# Changing a minibinder against a bacterial guanylyltransferase

The target is a probable molybdenum cofactor guanylyltransferase from bacteria.

Target sequence: MNFYILAGGQSRRLGRNKALVEVDGQTIIEKVLSAIPAKKENIKLVTSSVQTFRFLNLKVIPDIHPGLGPIGGVHAGLVDSPFDFNFFLACDLPLISVEVIQTVLDSHAGQDIFGISTKNGLQPLCAIYSRGCISAIERQIKIREFSLHSLFETVPSEFIAMKNSNLLFNVNTKQDLEDLKKFSRFSKEPS

Starting binder sequence: MIDDFAESEYLIQSRRRGADAEQVRERIRTVREVLRERGRDLIRVRVRRDGDFAVIDMVVRPR

A model of the two together, with the target as the first chain:
């Protein structure tokens, strides 16, 4: 399968691209890339900002439907891929790990959509999507429904419910960076 | 939702529109077989209806 990192980003609240924010001496997008258990040739970036991410030396797929949010990026990756199943990742997951991604891979049993849910809800950008989703995505775009969550109501989908929602923490604001320091420490708050 | 599983365990939830009892049983069997081949045990299953959906909670234990 291919892995697609969605980096069609506006991160104006951080004063810079959120995928390039550094945590512990590494950009968030580099942390996401390092968590992917795949050869570099099977890892692609979905963005219109080719120059911004040139340092990653990844193949870049243009977003076919720019400005439609993540659904356009998932569509572009599925159209690009020769594989039936492909993994899609947000570029703003500083705590994503090989263990989490491998658990999704090892638990996948032919579902058209298979991902993770947390206490914060379904996480559509840490998930496997089938090429069979292309028609449903195109129908949603045609009626101007751009939510990946809406896709889960019409396409058979399954999700891993994880107790530790911090593993899928997103960074969008300076407050999120401060909150991240609490989660990246060695002491986890138990029960 | 099942919430009394161990830290090393996880829950897979399936929502299937219009699934009948045989389709639910076949899904559980398929998931169990695939997971078993990958060193993961399906240790608990709960099934309920939610409108048109069959909801299947599957607790998994890695080895």
């Amino acid at each position: 399968m291919n892995f697609y990192i969605l980096a069609g980003g506006q991160s104006r609240r951080l004063g810079r691209n959120k995928a390039l924010v550094e945590v512990d001496g590494q950009t968030i997008i580099e942390k996401v890339l390092s968590a992917i258990p795949a050869k570099k040739e099977n890892i692609k970036l979905v963005t219109s900002s080719v120059q911004t991410f040139r340092f990653l030396n990844l193949k870049v797929i243009p977003d076919i439907h720019p400005g439609l949010g993540p659904i356009g990026g998932v569509h572009a990756g599925l159209v690009d891929s020769p594989f039936d199943f492909n993994f899609f990742l947000a570029c703003d997951l500083p705590l994503i790990s090989v263990e989490v991604i491998q658990t999704v891979l090892d638990s996948h049993a032919g579902q058209d959509i298979f991902g993770i849910s947390t206490k914060n809800g379904l996480q559509p950008l840490c998930a496997i999507y089938s090429r069979g989703c292309i028609s449903a995505i195109e129908r949603q775009i045609k009626i101007r429904e751009f939510s990946l969550h809406s896709l889960f109501e019409t396409v058979p989908s399954e999700f891993i419910a994880m107790k530790n929602s911090n593993l899928l923490f997103n960074v969008n604001t300076k407050q999120d960076l401060e909150d991240l320091k609490k989660f990246s420490r060695f002491s986890k708050e138990p029960s | 939702m099942i919430d009394d599983f161990a830290e090393s365990e996880y829950l897979i939830q399936s929502r299937r529109r219009g699934a009948d009892a045989e389709q639910v049983r076949e899904r559980i069997r398929t998931v169990r077989e695939v997971l078993r081949e990958r060193g993961r045990d399906l240790i608990r299953v709960r099934v309920r209806r939610d409108g048109d959906f069959a909801v299947i909670d599957m607790v998994v234990r890695p080895r």

All structures and binding outcomes here are computed rather than measured, and reflect how a model that predicts structures rates each variant's interface.

## Candidate 1: L11F+S14I

On the binder's first strand, L11 pairs its backbone with target A161 and rests against it, while S14 touches and hydrogen-bonds to target E158. L11F+S14I is computed to be strongly unfavorable, so the starting sequence remains the working design.

The model cannot place this variant reliably. Isoleucine lacks serine's hydroxyl, and phenylalanine may crowd the paired strands, so either change could be responsible.

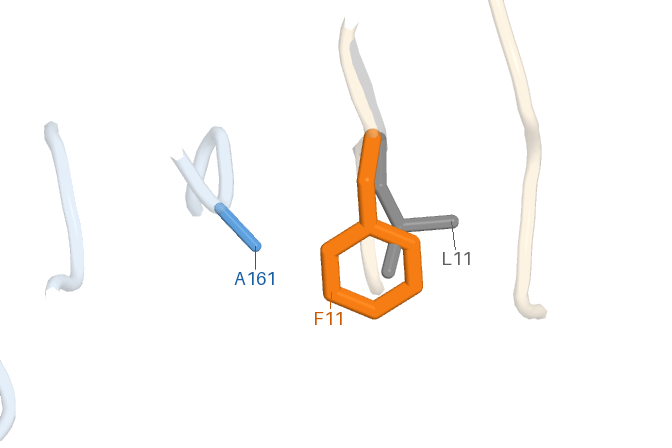
L11F beside target A161, overlaid on the earlier design's pose, with the old side chain gray, the new one orange and the target blue. Only one of the repeated predictions is pictured each time, with dashes for its possible hydrogen bonds; a bond that most other predictions lack is treated as absent in the text.

## Candidate 2: Q13R+R38Y

Binder Q13, on the first strand, pairs with the backbone of target F159. R38, on the first helix, lies against target D106 and hydrogen-bonds to the target backbone at L105, D106 and H108. With Q13R+R38Y, predicted binding is reduced, and neither change is kept.

R13 preserves the strand pairing. Y38 still touches D106 but makes no hydrogen bond to that stretch of backbone. This may account for the decline, although Q13R could also contribute.

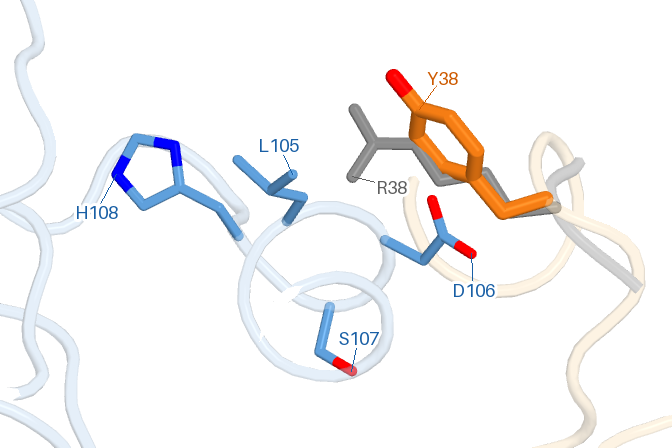
R38Y with target L105, D106, S107 and H108.

## Candidate 3: R38S

R38S puts a small polar residue in place of the same arginine, which reaches the target backbone at L105, D106 and H108. Predicted binding is essentially unchanged, and the working design keeps R38.

Serine touches target D106 and hydrogen-bonds to its backbone. Arginine's charge and wider network therefore seem dispensable, at least while that bond survives.

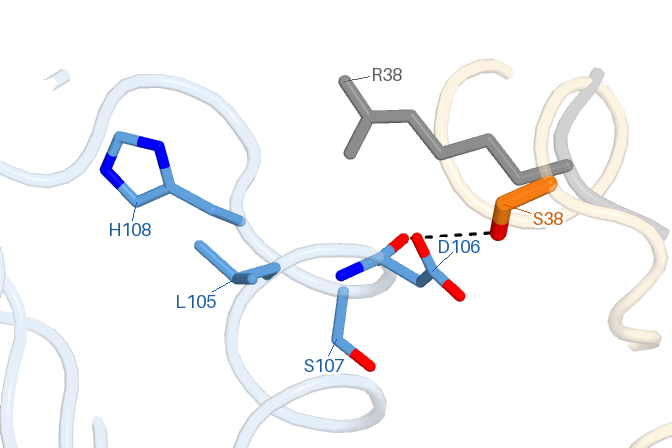
R38S with target L105, D106, S107 and H108.

## Candidate 4: D3N+Y10R

The binder's loop residue D3 only grazes target K163. Y10, on the first strand, nestles against target T103, S107 and I160 and hydrogen-bonds to S107. D3N+Y10R is predicted to impair binding severely and is dropped.

No dependable bound arrangement emerges. Y10R is the likelier cause, since it puts a flexible, charged chain where a ring covered a partly nonpolar patch, but the pair does not isolate it.

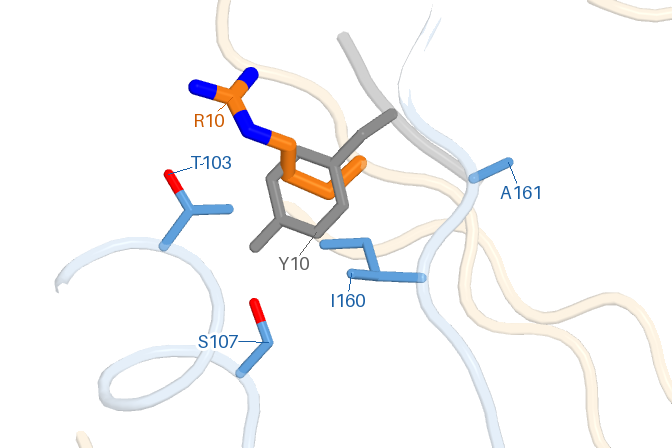
Y10R with target T103, S107, I160 and A161.

## Candidate 5: R27E

From the binder's first helix, R27 forms a salt bridge with target E158, leans on target Q111 and hydrogen-bonds to the backbone of target A109. R27E reverses its charge. Predicted binding is greatly reduced, so R27 stays.

E27 loses these contacts and sits near the negatively charged E158. Trading attraction for repulsion probably explains much of the loss.

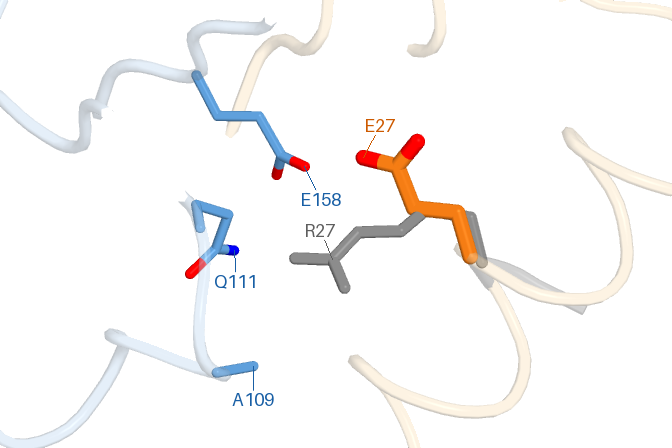
R27E with target A109, Q111 and E158.

## Candidate 6: Y10H+L11A

Y10H+L11A shrinks two neighbors on the binder's first strand: Y10, which covers target T103, S107 and I160, and L11, which pairs with target A161. The combination is computed to be highly unfavorable and is set aside.

Its placement on the target is too uncertain to read contacts from. Histidine offers a smaller, more polar ring and alanine little bulk, so lost packing at either position is plausible.

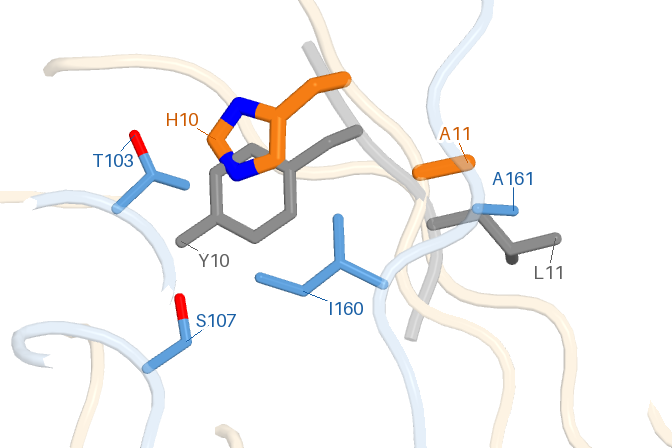
Y10H+L11A with target T103, S107, I160 and A161.

## Candidate 7: F5W+D20T

Both positions lie in binder loops. F5 rests against target K163 and makes a backbone hydrogen bond to it, while D20 has no lasting target contact. Predicted binding is improved, and F5W+D20T enters the working design.

W5 lacks that hydrogen bond here but spans target A161 and K163. Elsewhere, binder R15 gains backbone pairing with target S157, R17 a salt bridge with target E153, and R27 packing against target A109. The larger ring may help seat the whole strand, though its effect cannot be separated from that of D20T.

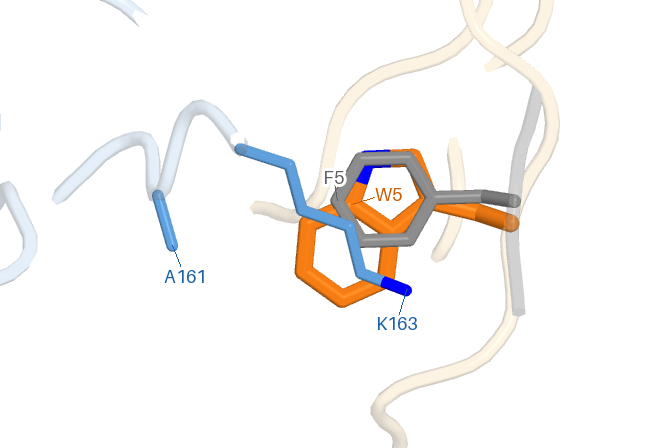
F5W with target A161 and K163.

## Candidate 8: Y10N+F53L

Binder Y10 sits on target T103, S107 and I160, and F53, on the third strand, lies against target E153. Y10N+F53L replaces both rings. It is predicted to impair binding greatly, and the working design is retained.

The model finds no convincing way to dock the variant. Asparagine can hydrogen-bond but cannot cover tyrosine's surface, which fits a need for a large ring there. F53L may add to the loss.

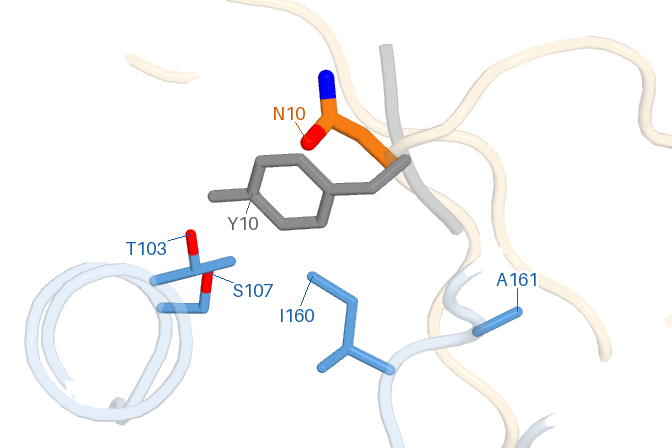
Y10N with target T103, S107, I160 and A161.

## Candidate 9: R15D+F53R

R15, on the binder's first strand, pairs with the backbone of target S157, while F53 contacts target E153. R15D+F53R is computed to be unfavorable and is not carried forward.

D15 merely brushes S157, and R53 makes no stable contact. Binder R17 also loses its salt bridge and hydrogen bond to E153, and R27 its packing against target A109. Aspartate's poor fit in strands, the missing ring, or both may loosen this end of the interface.

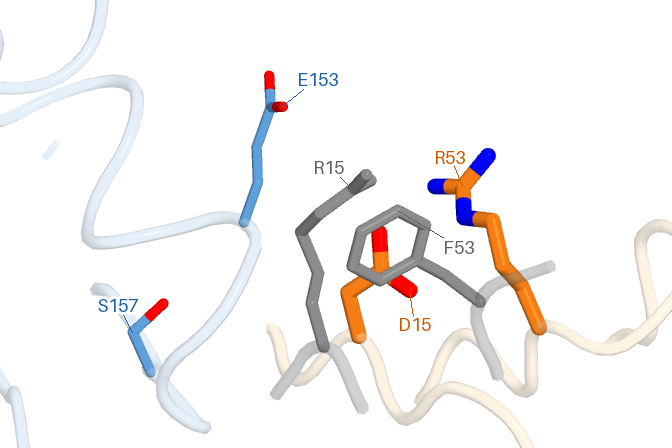
R15D+F53R with target E153 and S157.

## Candidate 10: W5F+S14I

Binder W5 lies across target A161 and K163, and S14 hydrogen-bonds to target E158. With W5F+S14I, predicted binding is sharply reduced, so W5 and S14 remain.

F5 resumes its original contacts with K163, and I14 touches E158 without a hydrogen bond. Binder R16 gains a salt bridge to E158, but R15 and R17 lose their bonds to target S157 and E153, respectively. S14I also appears in candidate 1, suggesting that the hydroxyl matters, though neither candidate tests it alone.

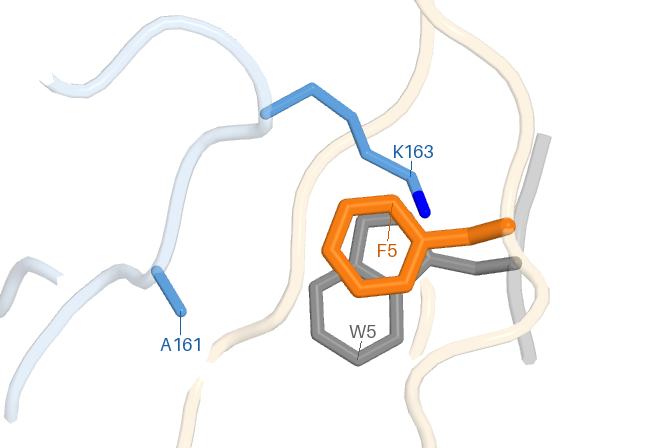
W5F with target A161 and K163.

## Candidate 11: S14N+R15N

S14N+R15N places asparagines where the binder's first strand hydrogen-bonds to target E158 and pairs with target S157. The pair is computed to be strongly unfavorable and is discarded.

N14 still touches and hydrogen-bonds to E158, but N15 has no persistent partner. The binder also loses R17's salt bridge and F53's packing with target E153, along with R27's packing against target A109. Keeping a hydrogen bond at position 14 is apparently not enough, and either asparagine may disturb the strand's shape.

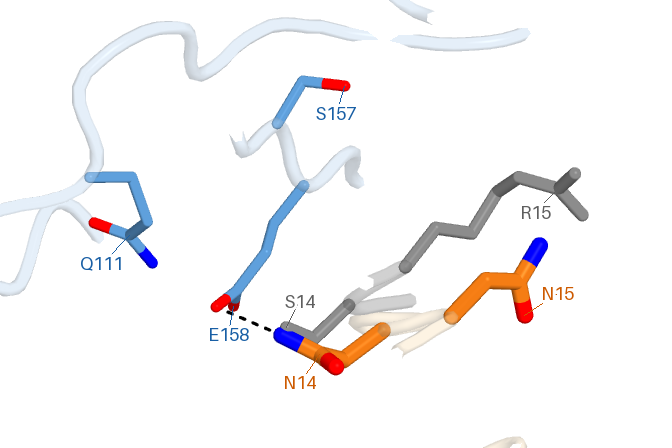
S14N+R15N with target Q111, S157 and E158.

## Candidate 12: V34M

V34, on the binder's first helix, rests against target A109, and V34M lengthens this nonpolar side chain. Predicted binding is about the same, so the working design keeps valine.

M34 reaches target A109 and G110, and the binder shifts. Its I12 gains contact with target E158 and I160, and Q13 hydrogen-bonds to target S117. In exchange, W5 leaves target A161, and Y10 and R15 lose their hydrogen bonds to target S107 and S157. The gains and losses seem to cancel.

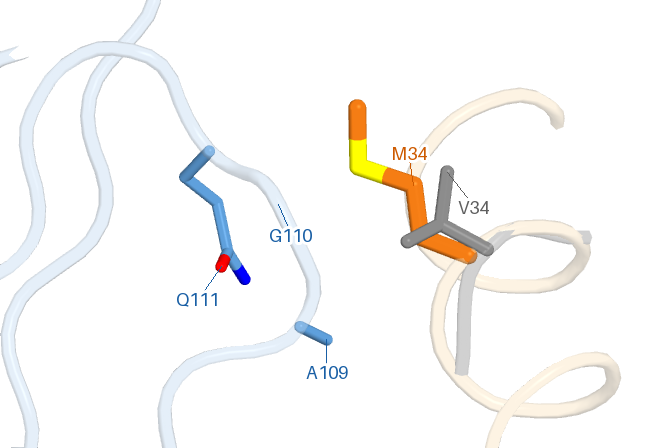
V34M with target A109, G110 and Q111, the old binder overlaid on the new pose.

## Candidate 13: R40N

On the binder's second strand, R40 lies against target D106 and forms a salt bridge with it. R40N is predicted to impair binding severely, and arginine is retained.

The shorter, neutral asparagine scarcely reaches D106. Because this change stands alone, it suggests that length and positive charge matter much more here than at binder position 38, which contacts the same aspartate.

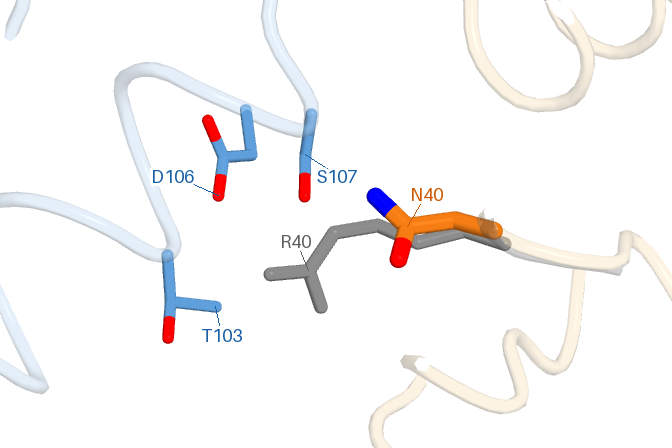
R40N with target T103, D106 and S107.

## Candidate 14: L11F+R40N

L11F+R40N changes both the binder leucine paired with target A161 and the arginine bridged to target D106. Predicted binding is greatly reduced, leaving the working design as it is.

This variant has no reliable position on the target. R40N alone causes a large predicted loss but still allows placement, so the bulky ring at position 11 may do further harm.

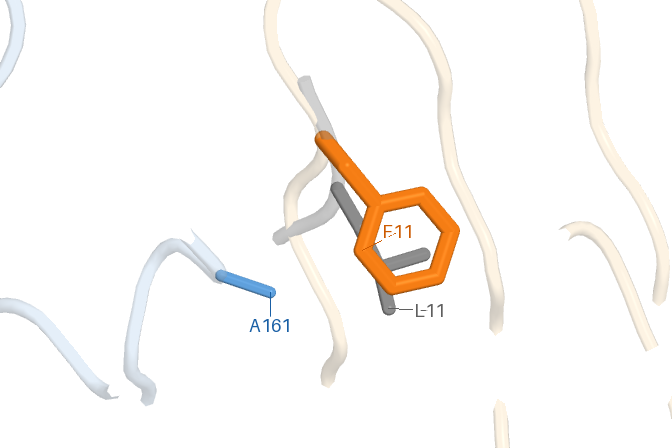
L11F with target A161.

## Candidate 15: R16N

In the working design, R16 on the first strand only skims target Q111 and P156. R16N is computed to be favorable and joins the working design.

N16 makes just a glancing contact with Q111, so the contacts do not explain the gain. Removing a charge from the binder's run of R15, R16 and R17 might ease local repulsion, but that is conjecture.

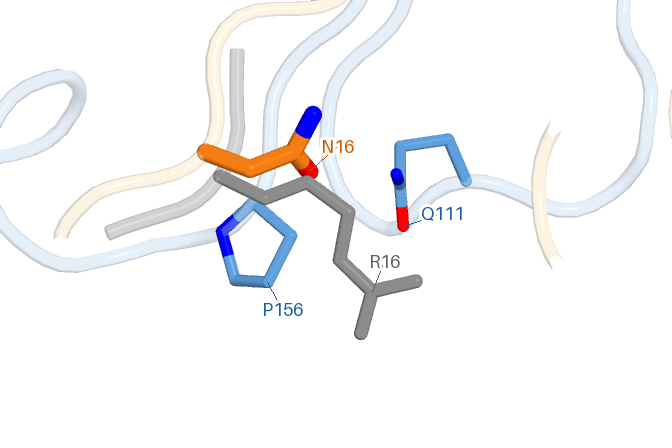
R16N with target Q111 and P156.

## Candidate 16: R36S

R36 lies on the binder's first helix and has no consistent contact with the target. With R36S, predicted binding is effectively unchanged, and the change is not adopted.

S36 is equally uninvolved, which probably explains why losing length and charge makes so little difference.

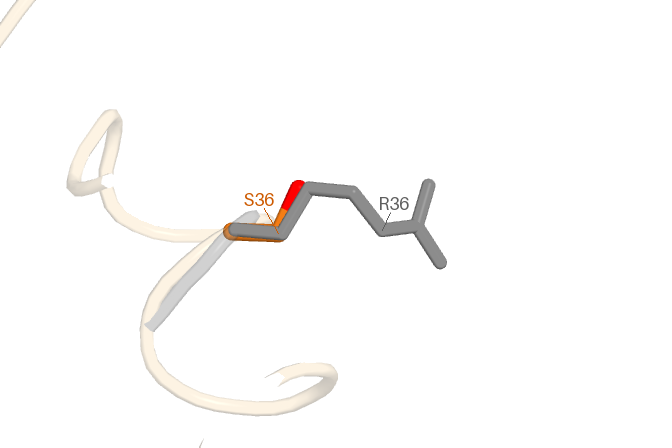
R36S, with no target residue near enough to show.

## Candidate 17: Y10S+L11I

Binder Y10 covers target T103, S107 and I160, next to the pairing of L11 with target A161. Y10S+L11I is predicted to impair binding heavily, and both original residues stay.

The model cannot settle on a bound arrangement. Serine keeps a hydroxyl but lacks the ring's reach and surface, and isoleucine branches closer to the backbone than leucine. Either could disrupt the fit.

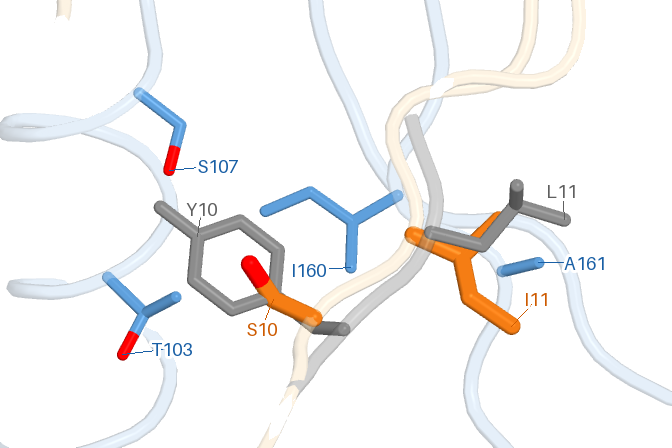
Y10S+L11I with target T103, S107, I160 and A161, overlaid on the earlier design's pose.

## Candidate 18: D3T+E7D

Neither D3 nor E7, both binder loop residues, holds a target contact in the working design. D3T+E7D is computed to be roughly neutral and is left out.

T3 lightly touches target E99, and D7 remains free. Binder W5 loses its packing against target K163, and Y10 against target T103, which suggests some tolerance in how these rings sit.

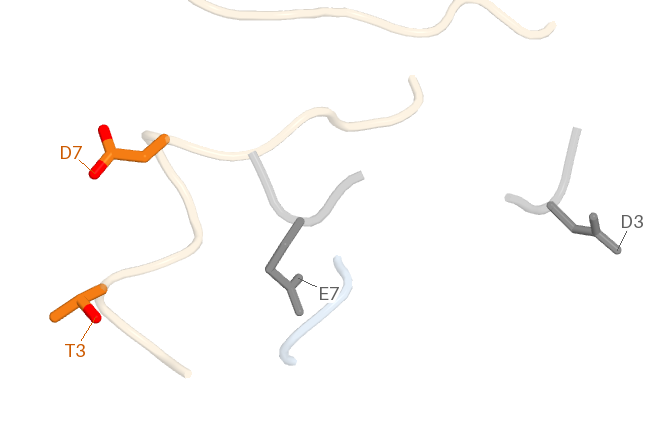
D3T+E7D, with the old binder overlaid on the new pose and no target residue near enough to show.

## The final design

The best design is candidate 15, which carries F5W+R16N+D20T. Its predicted binding is greatly improved over the start, and its interface is modelled with confidence.

Final binder sequence: MIDDWAESEYLIQSRNRGATAEQVRERIRTVREVLRERGRDLIRVRVRRDGDFAVIDMVVRPR

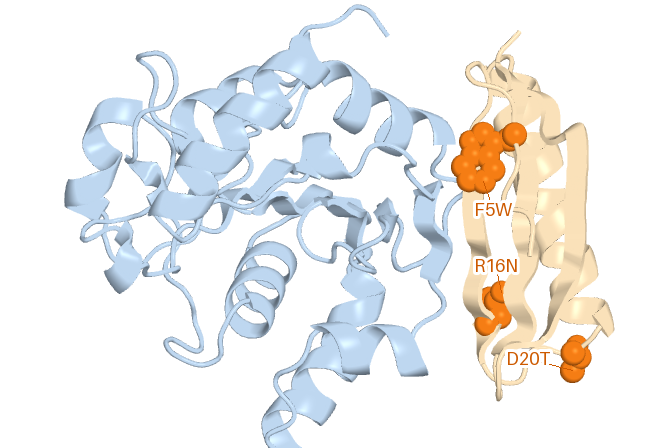
The final complex, with the target pale blue, the binder pale orange and the side chains changed by F5W+R16N+D20T as orange spheres.

## What this target wants from a binder

The predictions favor a binder strand laid along the target's own, with binder L11, Q13 and R15 pairing with target A161, F159 and S157. Along that strand, they favor tyrosine at 10 against target T103, S107 and I160, leucine at 11, and a small hydroxyl side chain at 14 for target E158. These preferences all come from paired changes, so each is tentative. Binder I12 adds nonpolar contact with target F114, while R17 and F53 engage target E153.

The clearest single-change evidence favors long, positive side chains at binder positions 27 and 40, facing target E158 and D106. Nearby, the binder's nonpolar V31, V34 and L35 cover target A109 and S107. The predictions also favor asparagine over arginine at binder position 16, and tryptophan at 5 together with threonine at 20. They tolerate methionine at 34 and serine at 36 or 38.

For predicted binding, the binder changes to avoid are a negative charge at 27, a short neutral residue at 40, and combinations that replace Y10 or L11 or pull the strand away from target S157 and E153.